The nanobody covered a surface of the archaeal UPF0179 protein B6U71_00955 built from strands, their adjoining loops and parts of nearby helices. Its CDR3 loop paired with exposed target backbone, while CDR1, CDR2 and part of the framework met a mixture of hydrophobic and charged side chains. None of these binders was made or assayed, and all structures and outcomes are predictions.

Target sequence: MITLIGKALAEEGLEFQYRGPLMECRTCKLKNVCFNLDEGKWYRITKIRDKEHDCKIHEGGKVVTVEVEEIPVPIIISAKNVVEGETITYKPVSCRDTKCEYYPLCHPIGLREGDKIKIVKVLENVECDKKNLKKVLVTW

Starting nanobody: QVQLQESGGGLVQPGGSLRLSCAASGFLVSNYYMYWVRQAPEKGLEWVSTISWYEGSTYYKDSVKGRFTVSRDNAKNTLYLQMNSLKPEDAAQYYCAKNVGIDYGGRATFDSRGQGTQVTVSS

This is the structural model for those sequences.
């Protein structure tokens, strides 16, 4: 999988979350490469290609092409019937306390109710009021 | 309220060592990818090291492999960077960061970053 990154950040092993397109990129000749990733998913740089491109958004003017792989994302879900290796339908936790330290895990960017997610690893239990929750690593 | 506070920077001779600390509050470092990044004058922000939350796996920029070690103490909610065999090119303002995002244009974004700590390597 291929994307563009600012030259100063182009290092093998960098892990990052793709945050989606900016409006300024609509007319960029590189938009098909830049729109290649899914917003909210995490990626690791596996290879740096030596082709540089000018980018009107990035200060310093240079981006490089990198190869990336998708990596598992940590989320919190209901503990009911959570099994490693299974694919389930995502249902977000109903709590909407935006000041909670777990909020970004309970309401992850890029996942919507109904999405199919694969449980890569089941981690610890999470106690949240009267809810039985688990922290898990997923892909989708 | 999320806060990160870096410390442990200073002046060191080439070949010397420093240990940076990053005390976190308002979140658990064990729940996030945690990063060390740095910025030298006239350079953009540069990734140095990552520690993964789920297995504690560590990753390093090639030029610091074997010299730098990232670690965390979950009980103290603190991230560390042990820097050995320091070189003049390692001189920079060092920041710890929670989650690094990349936008469409390849710009780094952070959920949180501290004020940084200065590392100076004298000739």
């Amino acid at each position: 999988m291929i994307t563009l990154i600012g030259k100063a950040l182009a290092e093998e092993g960098l892990e990052f979350q793709y945050r989606g397109p900016l409006m300024e990129c609509r007319t960029c000749k590189l938009k098909n490469v830049c729109f290649n990733l899914d917003e909210g998913k995490w990626y690791r740089i596996t290879k740096i290609r030596d082709k540089e491109h000018d980018c009107k958004i990035h200060e310093g003017g240079k981006v490089v092409t990198v190869e990336v792989e998708e990596i598992p994302v940590p989320i919190i879900i209901s503990a009911k019937n959570v099994v490693e290796g299974e694919t389930i339908t995502y249902k977000p936790v109903s709590c909407r306390d935006t000041k909670c330290e777990y909020y970004p895990l309970c309401h992850p960017i890029g996942l919507r109710e109904g999405d199919k997610i694969k449980i890569v690893k089941v981690l610890e239990n999470v106690e949240c009021d009267k809810k039985n929750l688990k922290k898990v690593l997923v892909t989708w | 309220q999320v806060q990160l506070q870096e410390s442990g920077g200073g002046l060191v001779q080439p070949g010397g060592s420093l240990r940076l600390s990053c005390a976190a509050s308002g979140f658990l470092v064990s729940n996030y990818y945690m990063y060390w990044v740095r910025q030298a004058p006239e350079k953009g922000l540069e990734w140095v090291s990552t520690i993964s939350w789920y297995e504690g796996s560590t990753y390093y920029k090639d030029s610091v492999k074997g010299r730098f070690t990232v670690s965390r103490d979950n009980a103290k909610n603190t991230l560390y960077l042990q820097m050995n065999s320091l070189k003049p090119e390692d001189a920079a303002q060092y920041y710890c960061a929670k989650n690094v995002g990349i936008d469409y244009g390849g710009r780094a974004t952070f959920d949180s970053r501290g004020q940084g700590t200065q590392v100076t390597v004298s000739s």

The variants formed a ranked series, each built on the best design so far. Numbering is sequential along each chain rather than by an antibody scheme, and residues belong to the binder unless assigned to the target.

## Step 1: position 28

The edit p.Leu28Thr replaced a CDR1 leucine that rested against target Glu101. Under this variant, interaction with the target was predicted to be favoured, and the edit was carried forward. Thr28 hydrogen-bonded to that glutamate through both backbone and side chain. A small hydroxyl-bearing residue probably suited the carboxylate better than a hydrocarbon did.

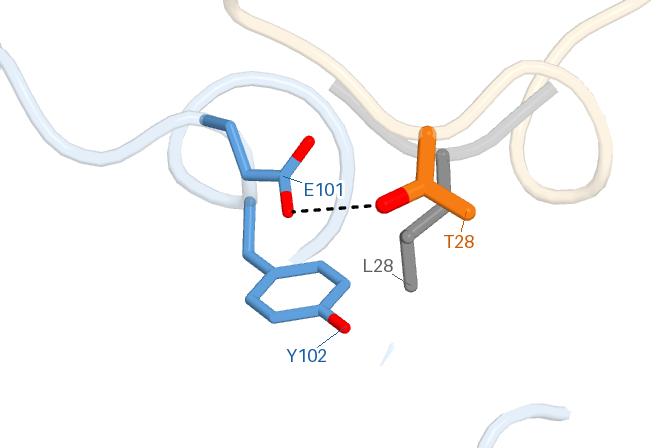
The edit p.Leu28Thr beside target Glu101 and Tyr102, with the old side chain grey, the new one orange and target residues blue. The close-ups each come from a single predicted structure, whose polar contacts are dashed; the description keeps to bonds found in a majority of the models.

## Step 2: position 35

In CDR1, p.Tyr35Ile removed a tyrosine that lay against target Leu14 and Glu15 and hydrogen-bonded to the latter's backbone. The predicted effect on binding was unfavourable, so Tyr35 stayed. Isoleucine made no lasting target contact, presumably because it lacked both the reach and the hydroxyl.

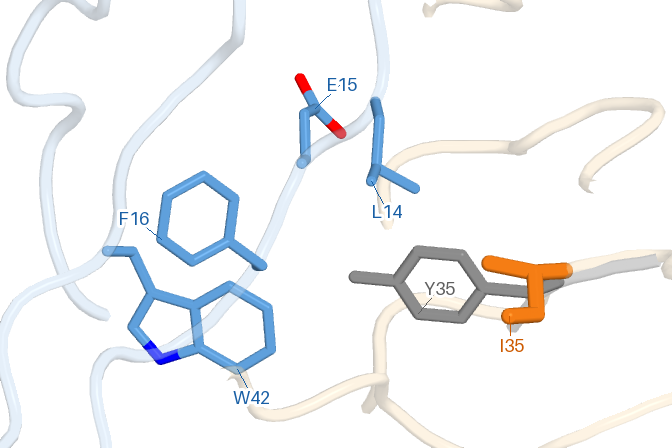
The edit p.Tyr35Ile with target Leu14, Glu15, Phe16 and Trp42.

## Step 3: position 110

The edit p.Phe110Asn changed a CDR3 residue that only grazed target Arg19. It appeared to leave modelled affinity far lower and was dropped. The binder could no longer be placed reliably on the target. Direct contacts did not explain this, although the phenylalanine may have supported the loop's shape.

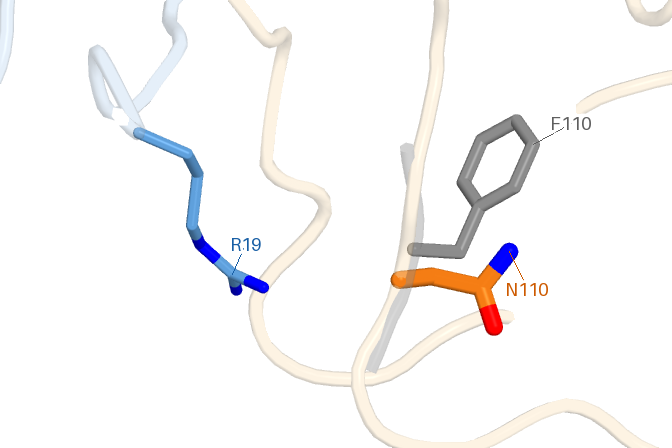
The edit p.Phe110Asn near target Arg19.

## Step 4: positions 32, 102 and 107

This step combined p.Tyr32His, p.Ile102Asp and p.Arg107His. Tyr32 had hydrogen-bonded to the backbone of target Glu101, and the Arg107 backbone to target His58. Ile102 had nestled against target Ile5 and Phe16 while pairing, backbone to backbone, with target Gln17 and Arg19.

Per the model, binding moved sharply downward relative to the best design so far, and none of the edits was kept. No dependable binding arrangement emerged. Placing aspartate against hydrophobic residues was a plausible cause, but its effect was not isolated.

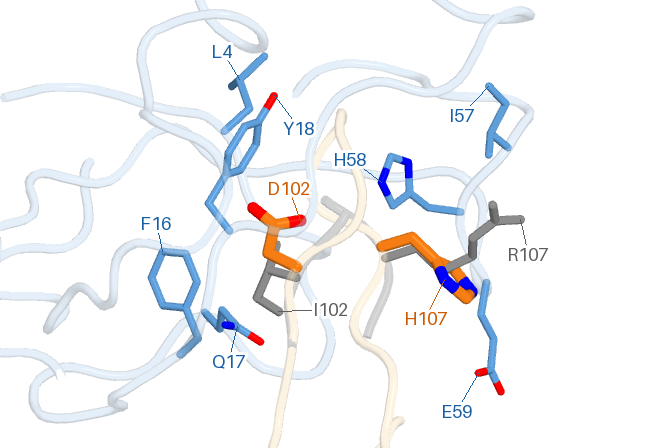
The edits p.Ile102Asp and p.Arg107His with target Phe16, Gln17, Ile57 and His58.

## Step 5: position 101

The edit p.Gly101Tyr enlarged a CDR3 residue that had scarcely met target Gln17 and Arg19. With tyrosine there, the computed interaction was strongly disfavoured, and glycine was retained. The ring lay against both residues, but hydrogen bonds from Asn99 and Thr109 to target Arg19, and from Gly106 to target His58, disappeared. Its bulk probably disturbed the loop's fit.

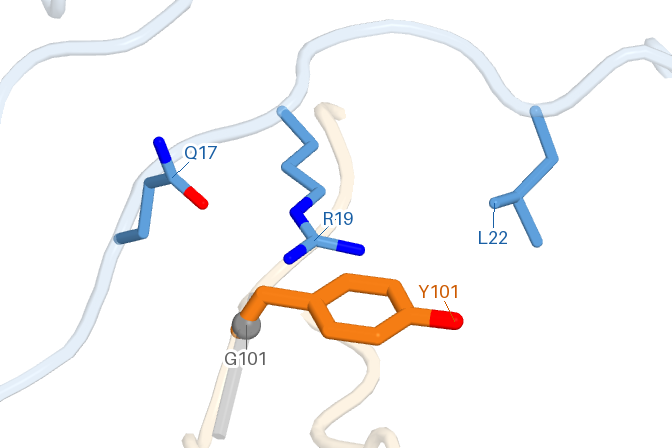
The edit p.Gly101Tyr with target Gln17, Arg19 and Leu22.

## Step 6: positions 33, 101 and 104

Here p.Tyr33Arg, p.Gly101Ser and p.Tyr104Gly came together. Tyr33 had contacted target Trp42, Gly101 had brushed target Gln17 and Arg19, and Tyr104 had leaned on target Tyr18 and Pro21. The prediction for the combination was favourable, and all three edits were carried forward.

Arg33 kept the tryptophan contact and formed a salt bridge with target Glu15. Ser101 settled against target Gln17 and Arg19, and Gly104 hydrogen-bonded to the backbone of target Gly20. Charge pairing and backbone freedom may have helped, though this step could not separate the contributions.

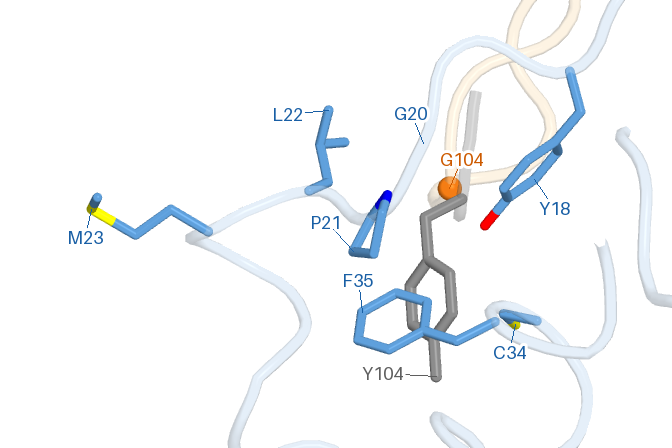
The edit p.Tyr104Gly with target Tyr18, Gly20, Pro21 and Phe35.

## Step 7: position 106

The edit p.Gly106Met altered a CDR3 glycine whose backbone paired with that of target Gly6. Predicted affinity came out much lower, and the edit was discarded. Methionine reached target Cys55, His58 and Val63, but the backbone bond was lost, suggesting that its side chain prevented a close approach.

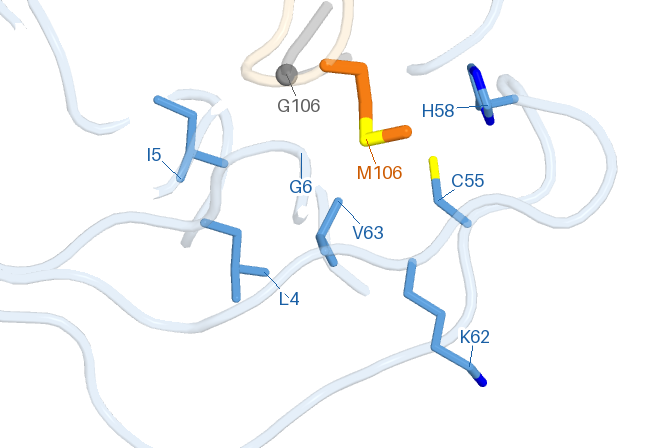
The edit p.Gly106Met with target Gly6, Cys55, His58 and Val63.

## Step 8: positions 100, 101 and 107

The edits p.Val100Ile, p.Ser101Thr and p.Arg107Tyr all fell in CDR3. Val100 had paired with the backbone of target Gln17, Ser101 had touched target Gln17 and Arg19, and Arg107 had lain along target Ile57 and His58. Modelled binding moved downward, leaving the best design so far unchanged.

Ile100 and Thr101 preserved their predecessors' contacts. Tyr107 touched target His58 and bonded to it through its own backbone, but no longer met target Ile57. These modest differences did not identify a cause.

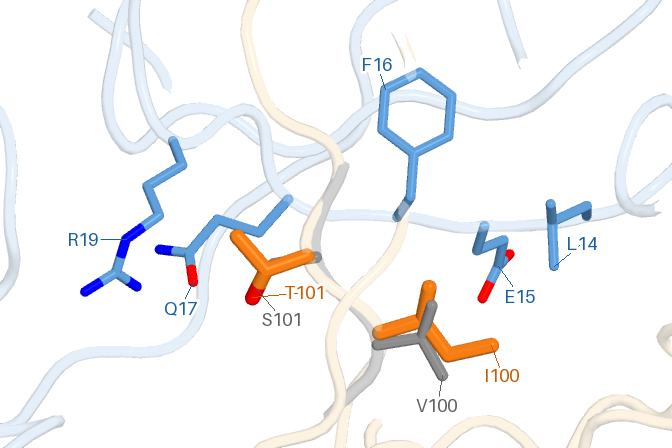
The edits p.Val100Ile and p.Ser101Thr with target Phe16, Gln17 and Arg19.

## Step 9: positions 35, 54 and 101

This step joined p.Tyr35Phe, p.Tyr54Leu and p.Ser101Tyr. Tyr35 had bonded to the backbone of target Glu15, Tyr54 in CDR2 had rested on target Leu123 and Glu124, and Ser101 on target Gln17 and Arg19. Under this variant, interaction was predicted to be disfavoured, and it was set aside.

Phe35, lacking a hydroxyl, lost the hydrogen bond, and both it and Leu54 only skimmed the target. Tyr101 touched the same residues as serine had. The result was consistent with steps 2 and 5, although any of the edits could have contributed.

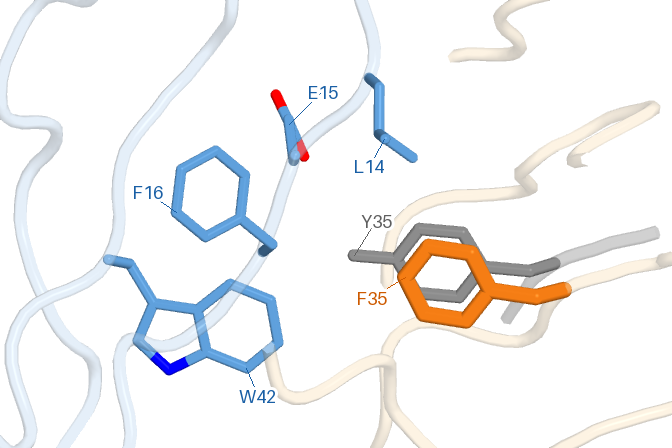
The edit p.Tyr35Phe with target Leu14, Glu15, Phe16 and Trp42.

## Step 10: positions 31, 99 and 102

Next came p.Asn31Gln, p.Asn99Phe and p.Ile102Asp. Asn31 had hydrogen-bonded to target Lys135, Asn99 had touched target Trp42, and Ile102 had met target Phe16 alongside its backbone pairing. The computed effect was highly unfavourable, and the edits were dropped. The binder's position on the target became uncertain. Aspartate at 102, shared with step 4, was again suspect but again not tested alone.

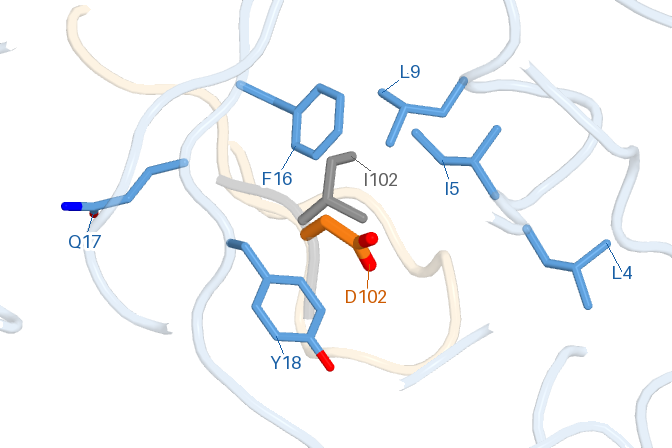
The edit p.Ile102Asp with target Ile5, Leu9, Phe16 and Gln17.

## Step 11: leucine at 104

The edit p.Gly104Leu replaced the glycine bonded to the backbone of target Gly20. It seemed to leave predicted affinity far lower and was not kept. Leucine contacted target Pro21, Cys25, Cys34 and Phe35, but the backbone bond vanished, as did the contact of Arg107 with target His58. Accommodating the side chain probably shifted the loop.

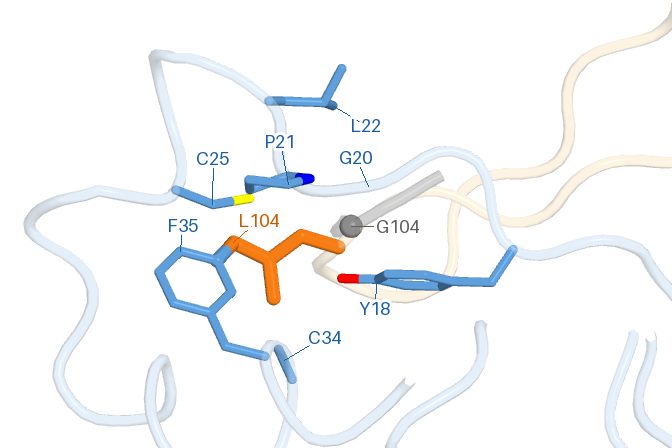
The edit p.Gly104Leu with target Gly20, Pro21, Cys25, Cys34 and Phe35.

## Step 12: asparagine at 104

With p.Gly104Asn, a polar residue replaced the same partner of target Gly20. Per the model, binding fell, so glycine remained. Asparagine touched target Tyr18 as well as leucine's partners, and hydrogen-bonded to the backbone of target Leu22. That bond may have partly offset the lost pairing with target Gly20.

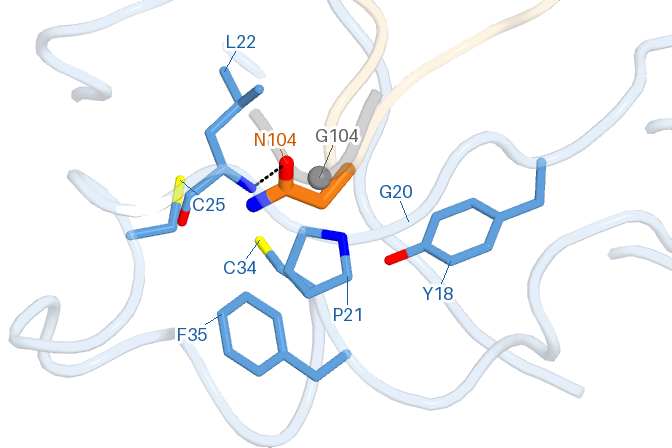
The edit p.Gly104Asn with target Tyr18, Gly20, Pro21 and Leu22.

## Step 13: positions 32, 55 and 102

This step combined p.Tyr32Phe, p.Glu55Arg and p.Ile102Thr. Tyr32 had bonded to the backbone of target Glu101, Glu55 in CDR2 had formed a salt bridge with target Lys121, and Ile102 had lain against target Phe16. The modelled interaction was strongly disfavoured, and nothing was carried forward.

Phe32 lost the hydrogen bond, and Arg55 brought a positive charge close to the lysine. Thr102 kept the backbone pairing but set a more polar side chain against target Ile5 and Phe16. Each change could have carried a cost.

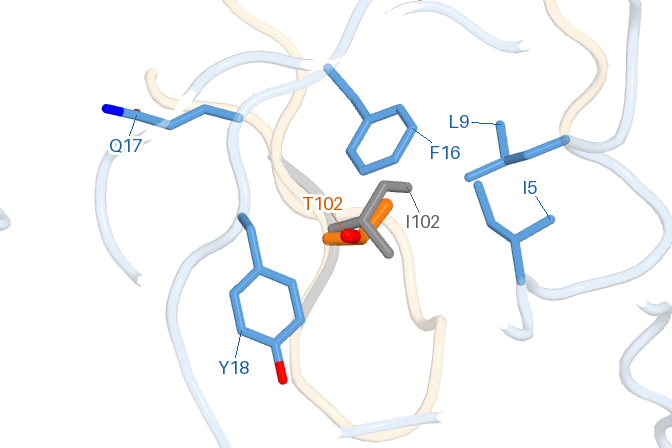
The edit p.Ile102Thr with target Ile5, Phe16 and Gln17.

## Step 14: alanine at 104

The edit p.Gly104Ala added just a methyl group to the residue paired with target Gly20. Its predicted effect was unfavourable, and glycine stayed. Alanine kept the backbone bond and added contacts with target Pro21, Cys34 and Phe35, so lost contacts were no explanation. The loop may have preferred a backbone conformation most accessible to glycine.

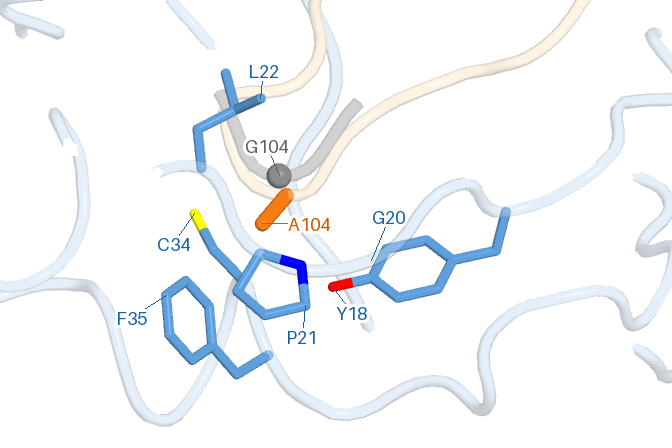
The edit p.Gly104Ala with target Gly20, Pro21, Cys34 and Phe35.

## Step 15: position 101

The edit p.Ser101Gly removed the side chain resting on target Gln17 and Arg19. It appeared to leave computed affinity higher and was adopted. Glycine made only glancing contacts, but the Asn99 backbone regained its hydrogen bond to target Arg19. Serine, like tyrosine, had probably hindered that bond, which suggested that the gain in step 6 came from one or both of the other edits.

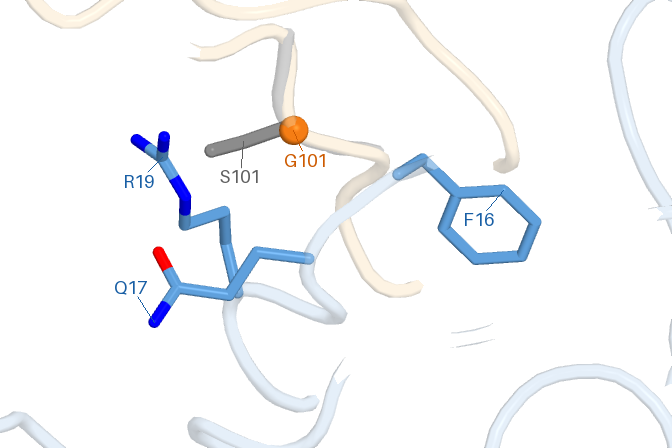
The edit p.Ser101Gly with target Phe16, Gln17 and Arg19.

## The resulting interface

The best design overall carried p.Leu28Thr, p.Tyr33Arg and p.Tyr104Gly. It was predicted to bind far better than the start, with a confidently modelled interface.

Final nanobody: QVQLQESGGGLVQPGGSLRLSCAASGFTVSNYRMYWVRQAPEKGLEWVSTISWYEGSTYYKDSVKGRFTVSRDNAKNTLYLQMNSLKPEDAAQYYCAKNVGIDGGGRATFDSRGQGTQVTVSS

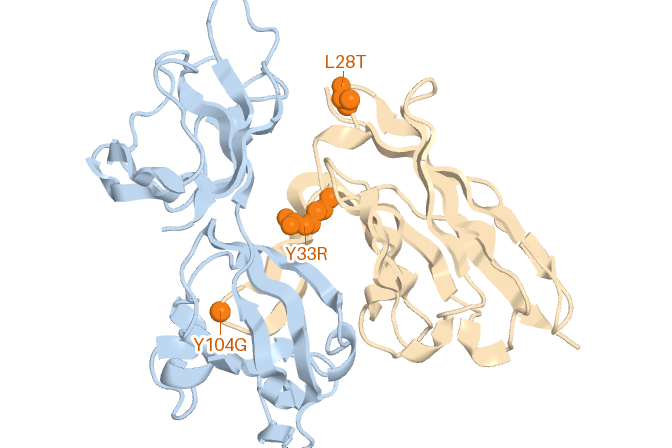
The whole final complex, with the target pale blue, the binder pale orange and side chains that differ from the start as orange spheres.

The predictions favoured a CDR3 whose backbone lay close against the target, with Val100, Ile102, Gly104 and Gly106 bonding to target Gln17, Arg19, Gly20 and Gly6. Glycine was preferred at 101, 104 and 106, and phenylalanine over asparagine at 110. A hydrophobic residue seemed best at 102, though that evidence came only from combined edits.

Elsewhere, the favoured design offered threonine at 28 and tyrosine at 32 to target Glu101, and arginine at 33 and tyrosine at 35 to target Glu15. Trp47 and Trp53, never varied, supplied hydrophobic contact. The predictions argued against losing the tyrosine at 35 and, less certainly, against negative charge at 102 or positive charge at 55. Above all, they discouraged adding side chains at 101, 104 and 106, where extra contact repeatedly accompanied weaker predicted binding.